Mutating a nanobody against a DUF1488 domain-containing protein

Target, a DUF1488 domain-containing protein from Burkholderiaceae: MDASFQISDAQSPTLGDYLSFTITDGAVTVPGRISGTALAVLSPDLDRETAFEANRERIRKAAFEMRRINPGLDMINLGSDNFSS

Starting nanobody: QVQLVESGGGLVQAGGSLRLSCTASGYTEGIYEMAWYRQAPGKERELVAAISDRLNAAYADSVKGRFTISRDNTKNTVSLQMDSLKPEDTAVYYCNAKQRDPWTGETLNFWGQGTQVTVSS

Computed backbone of the complex, before any changes:
């Protein structure tokens, strides 16, 4: 995974069970979201922001894979299925 | 309203171990998450490990398998056992506690003053 692929810090919406972030892929930026359910799979019983921070690399890798498989998407939405083993 | 006191930092050789401790005092009712963060010179503060009042823990990828967070809910003490230390682990380590505001339901964050960990090669 290229060092030019990065994700931003998470942003909490006023309403909704997800966190938002920005994907930078070289010169291109794409919005991303990760559901509260996915964050709970990653780190049960922690605040959403803490779970995001603890799992940044897994989230970055999932975003990269989703963009690789679906290059036409104008937003990347990560759910629990992206992290199931 | 919550005071956090860290201890256990110091100088250690690469490959060595340290154990950090942090105790919360004051009005500690409602502390539901405790964590360790660290900040190296010229870098942003980053999460190291967190643990809930139900003892569910999470770790940054850079420390998984080497660090262990633990918590004593009766004393409101969180500890970080740091094994297989690397020079890259050199940083000021900060204790964090999250408390539920009983009136608003919002999160209150409290931070310790920090303890220096230096890992020599």

The site is acidic and centres on the target's S43–D47 loop and helical residues E49, T50, E53, A54 and E57. Numbering is sequential along each chain, not by an antibody scheme. All mutations are in the nanobody, each made on the best design so far, called the parent sequence. Every structure and outcome here is a computed prediction, unverified by experiment.

Problem 1. In CDR2, S52 and N56 both hydrogen-bond to target D45. What do S52R and N56V together do to binding?

Solution. They greatly weaken predicted binding, and no reliable pose emerges. Losing both hydrogen bonds, or crowding the loop with arginine, may be responsible.

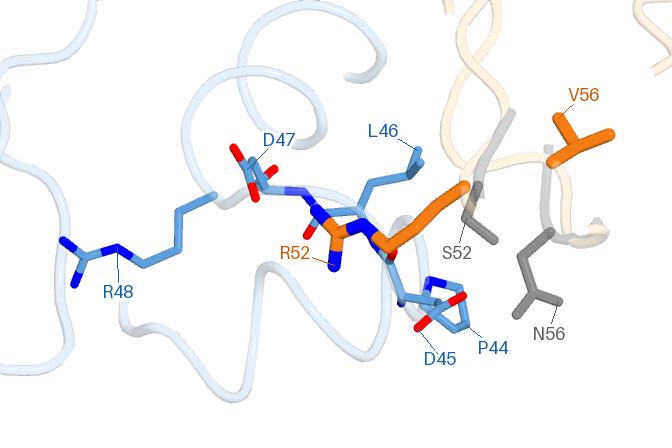
S52R and N56V, overlaid on the parent pose near target P44–R48, with old side chains gray, new ones orange and target residues blue. In every panel, a dashed line is a polar contact in that particular model; a bond that most other predictions lack is treated as absent in the text.

Problem 2. Y32 in CDR1 rests against target D47 and hydrogen-bonds to it. Is the Y32N mutant worth pursuing?

Solution. Not for binding, which is predicted to be about unchanged, so the parent sequence stays. N32 only grazes target D45, and nanobody K98 trades its bonds to target D47 and T50 for simple contact with D47. Tyrosine's hydrogen bond appears dispensable.

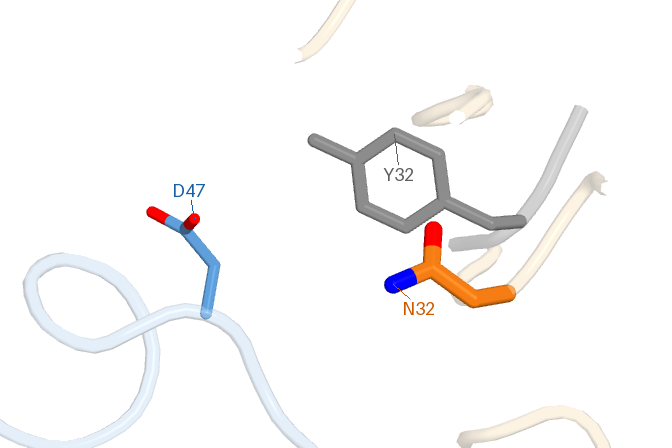
Y32N beside target D47.

Problem 3. Y32 touches target D47, while its neighbour E33 lies against target L46 and hydrogen-bonds to T50 and the D47 backbone. Will the target be bound less tightly after Y32R and E33K?

Solution. Yes, far less tightly in the prediction, with no dependable pose. Positive charges look suited to an acidic site, but E33's hydrogen bonds may outweigh its repulsion from target D47.

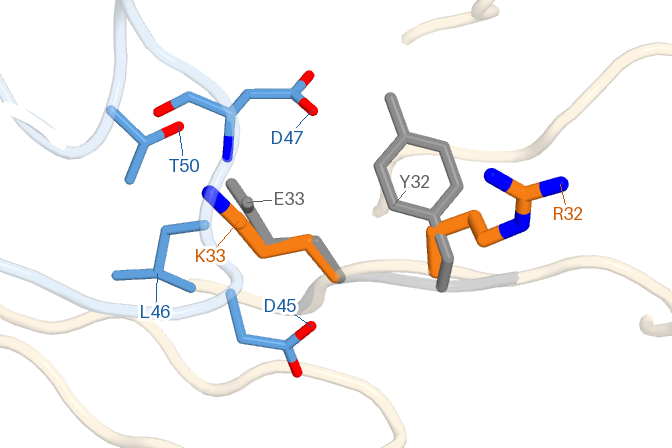
Y32R and E33K, overlaid on the parent pose near target D45, L46, D47 and T50.

Problem 4. E33 holds target L46, D47 and T50, whereas I51 in CDR2 only brushes L46. Would the E33I, I51W mutant be a stronger or a weaker candidate?

Solution. Much weaker, the model suggests, and its placement is uncertain. Isoleucine cannot replace glutamate's hydrogen bonds, and tryptophan may distort CDR2.

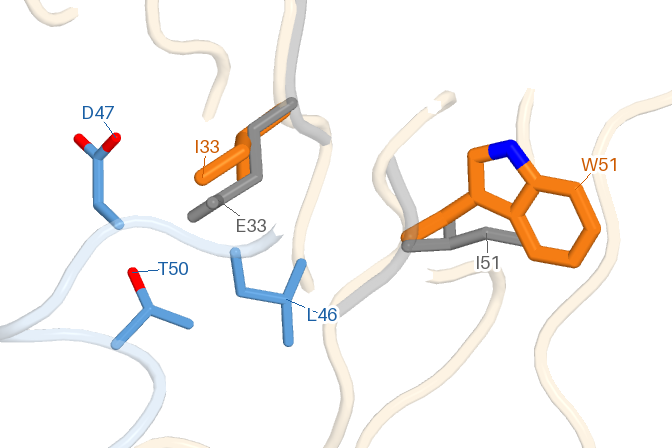
E33I and I51W, overlaid on the parent pose near target L46, D47 and T50.

Problem 5. Y32 and E33 both hydrogen-bond to target D47, and E33 also to target T50. What do Y32F and E33F do to binding?

Solution. They sharply weaken modelled binding, leaving no trustworthy pose. Since Y32N gives up tyrosine's hydrogen bond harmlessly, E33F is the likelier cause.

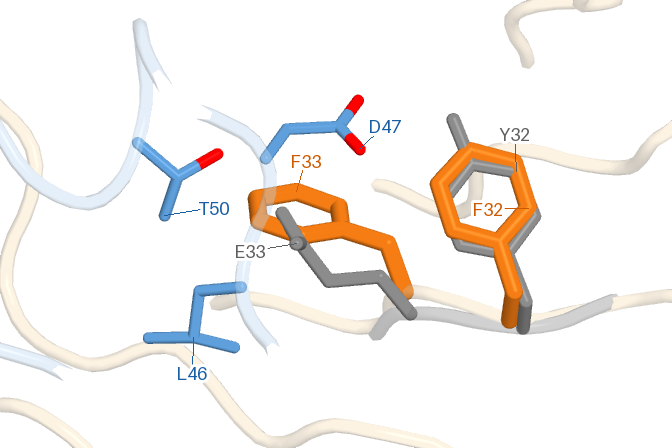
Y32F and E33F, overlaid on the parent pose near target L46, D47 and T50.

Problem 6. E33 and CDR2's A50 both touch target L46, and N56 bonds to target D45. Is the E33V, A50W, N56V mutant worth pursuing?

Solution. No, it is predicted to bind far worse and cannot be placed reliably. Lost hydrogen bonds and tryptophan's bulk are both plausible causes.

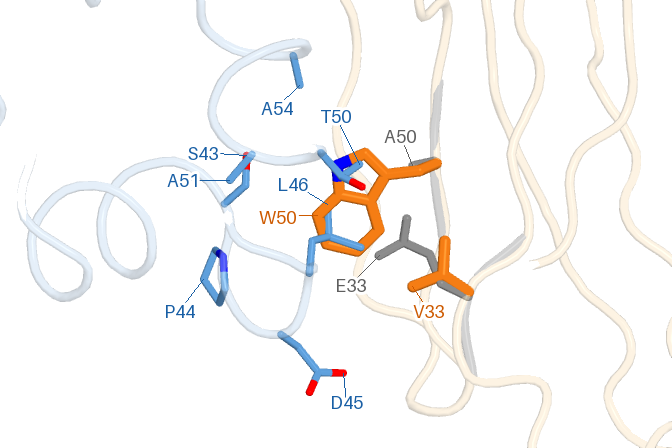
E33V and A50W, overlaid on the parent pose near target S43–L46, T50, A51 and A54.

Problem 7. N56 touches and hydrogen-bonds to target D45. Will the target be bound less tightly after N56Y?

Solution. No, more tightly according to the model, and N56Y enters the parent sequence. Y56 loses the hydrogen bond but lies against target P44 as well as D45. Aromatic rings pair well with proline, so the broader contact probably repays the loss.

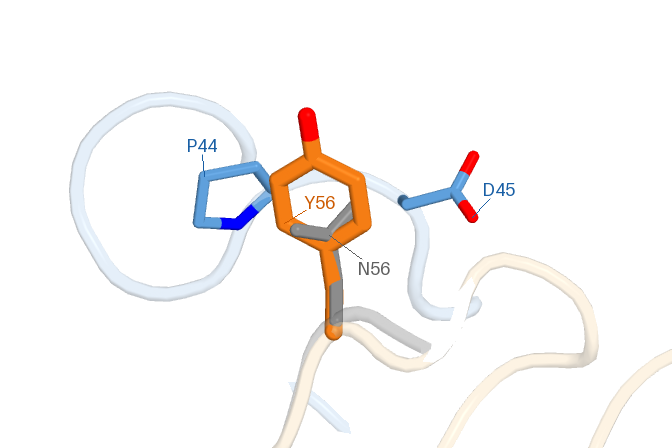
N56Y beside target P44 and D45.

Problem 8. E33 bonds to target D47 and T50. In CDR2, D53 sits near the like-charged target D45, and A58 skims target S43, L46 and A54. Would E33N, D53K and A58W make a stronger or a weaker candidate?

Solution. A far weaker one, by prediction, with no settled pose. Any charge benefit from K53 may be overwhelmed by losing E33 or accommodating W58.

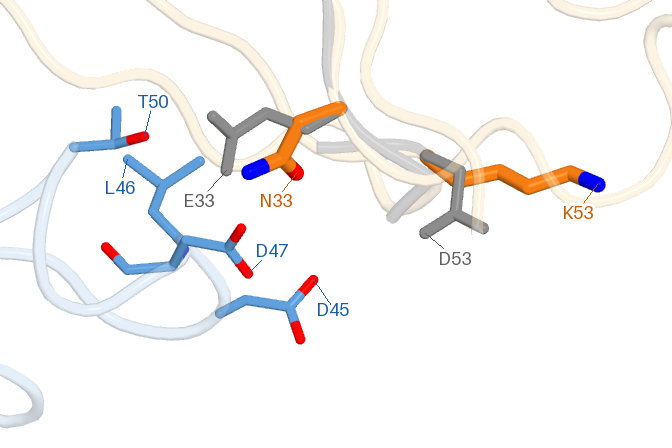
E33N and D53K, overlaid on the parent pose near target D45, L46, D47 and T50.

Problem 9. E33 reaches target L46, D47 and T50, and Y56 covers target P44 and D45. What do E33D and Y56T do to binding?

Solution. Predicted binding falls steeply, and no pose is convincing. Aspartate keeps the charge but may be too short for the hydrogen bonds, while threonine lacks tyrosine's ring. Either could explain the drop.

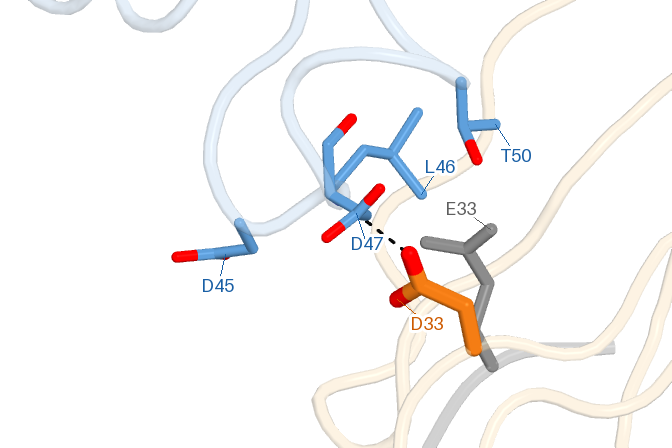
E33D beside target D45, L46, D47 and T50.

Problem 10. Y32 bonds to target D47, and Y59 in CDR2 scarcely reaches target A54. Is the Y32W, Y59F mutant worth pursuing?

Solution. Yes, it is expected to bind better, and both mutations are carried forward. W32 rests on target D47 without a hydrogen bond, while F59 remains marginal. Nanobody L47 gains contact with target T50, and E33's charge no longer lies close to target D47. Nanobody K98 changes as it does with Y32N. The larger ring may seat the interface better, though neither mutation is tested alone.

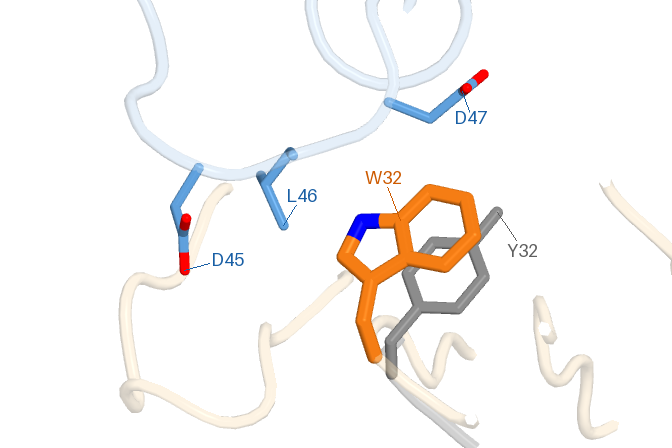
Y32W beside target D45, L46 and D47.

Problem 11. A57 in CDR2 makes only glancing contact with target L46. Will the target be bound less tightly after A57V?

Solution. No, about equally tightly in the model, and the mutation is not kept. Valine likewise just grazes target L46, so its extra bulk apparently adds little.

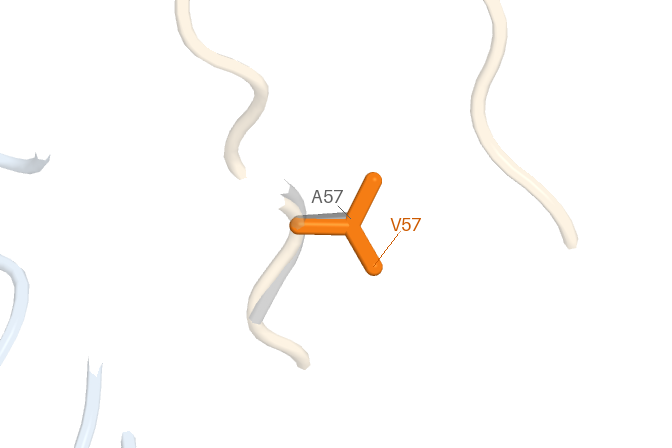
A57V, with no target residue close enough to draw.

Problem 12. A57 brushes target L46, and Q99 in CDR3 has no lasting target contact. Would A57V with Q99R make a stronger or a weaker candidate?

Solution. Neither; predicted binding seems equivalent, and the parent sequence stands. V57 stays peripheral, and R99 finds no steady partner for its charge.

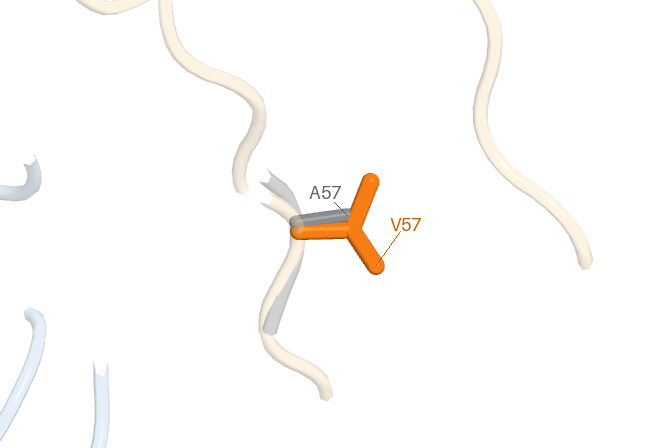
A57V in the double mutant, with no target residue close enough to draw.

Problem 13. In the parent sequence, CDR2's R54 forms a salt bridge with target D45, while I51 and F59 lightly touch target L46 and A54, respectively. What do I51V, R54L and F59Y do to binding?

Solution. They weaken computed binding greatly. L54 still touches target D45 but cannot pair with its charge, and V51 and Y59 keep their faint contacts. The lost salt bridge is the likeliest cause, although the other mutations may contribute.

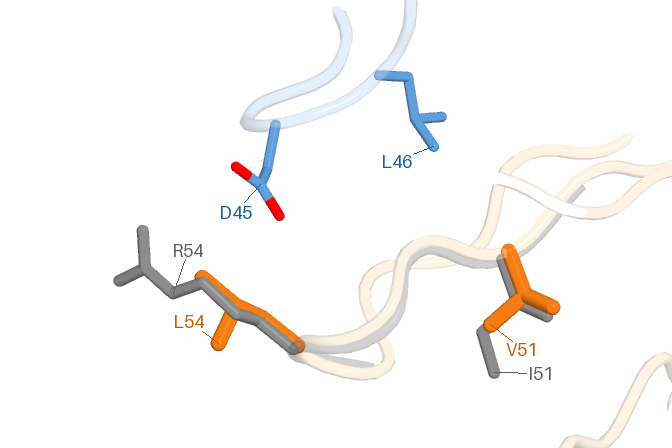
R54L and I51V beside target D45 and L46.

Problem 14. W32 lies against target D47, and A50 against target L46. Is the W32H, A50V mutant worth pursuing?

Solution. No, it is predicted to bind far worse. H32 hydrogen-bonds to target D47, V50 touches target L46 and T50, and nanobody Y37 bonds to target E53. However, E33 again sits close to the like-charged target D47, and nanobody L47 and K98 lose contact with target T50 and D47, respectively. A smaller ring or a bulkier residue 50 may shift the fit at a cost the new bonds cannot cover.

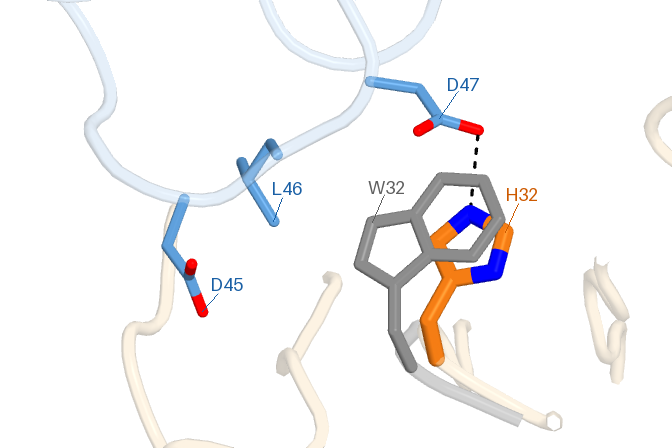
W32H beside target D45, L46 and D47.

Problem 15. N109 in CDR3 makes no consistent target contact. Will the target be bound less tightly after N109R?

Solution. No, predicted binding is about equally tight, so the parent sequence is retained. R109 forms a salt bridge with target D47, and the contacts do not explain why this brings no gain.

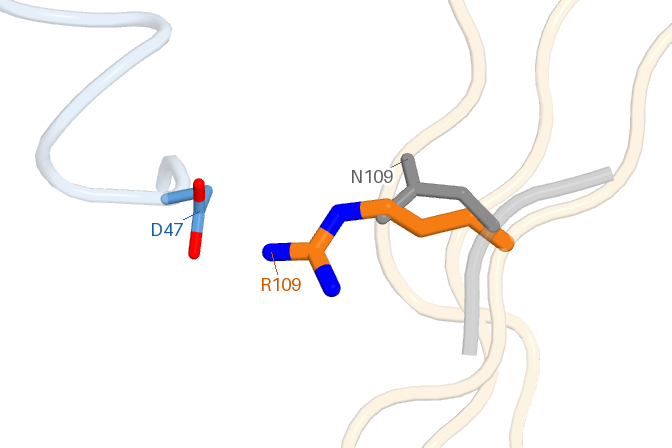
N109R beside target D47.

Problem 16. D53 lies near the like-charged target D45, while Q99 and N109 lack steady target partners. Would D53N, Q99R and N109R make a stronger or a weaker candidate?

Solution. Stronger, the model suggests, and all three are kept. Neutral N53 just brushes target D45, R99 still has no stable contact, and R109 forms salt bridges with target D47 and E49. Less repulsion and more attraction plausibly work together. Neither arginine helps in the earlier mutants, but D53N is never tested alone, so the credit belongs to the combination.

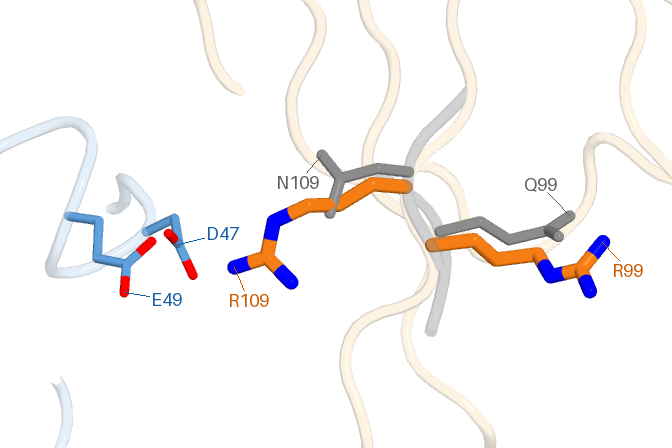
N109R and Q99R, with target D47 and E49.

The best design carries Y32W, D53N, N56Y, Y59F, Q99R and N109R. It has a confidently modelled interface and is predicted to bind far better than the starting nanobody.

Final sequence: QVQLVESGGGLVQAGGSLRLSCTASGYTEGIWEMAWYRQAPGKERELVAAISNRLYAAFADSVKGRFTISRDNTKNTVSLQMDSLKPEDTAVYYCNAKRRDPWTGETLRFWGQGTQVTVSS

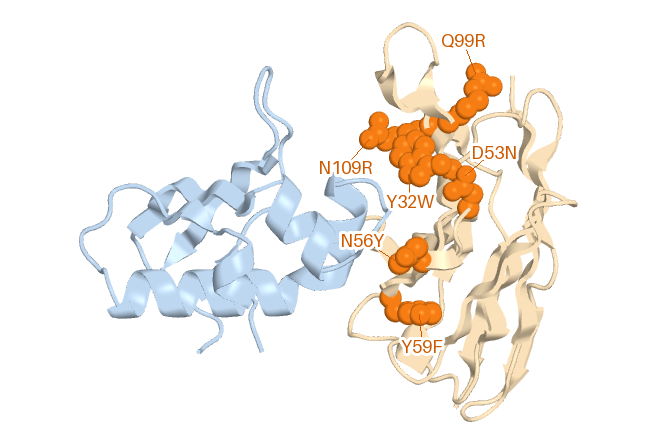
The final complex, with the target pale blue, the nanobody pale orange and side chains that differ from the start as orange spheres.

The predictions favor a binder that surrounds the target's P44–D47 loop with aromatic and polar side chains. Tyrosine at 56 covers target P44 and D45, and tryptophan at 32, introduced with F59, covers target D47. S52 and R54 supply a hydrogen bond and a salt bridge to target D45. A small A50 sits against target L46, while framework L47 and D61 meet the helix. A neutral residue 53 combined with arginines at 99 and 109 suits the acidic surface.

The predictions also favor keeping E33, which bonds to target T50 and the D47 backbone. Every mutant replacing it fares far worse, though each carries other mutations too. Enlarging A50 and removing R54's charge look risky, with the same caveat. Avoid assuming that an added positive charge or hydrogen bond will by itself improve predicted binding.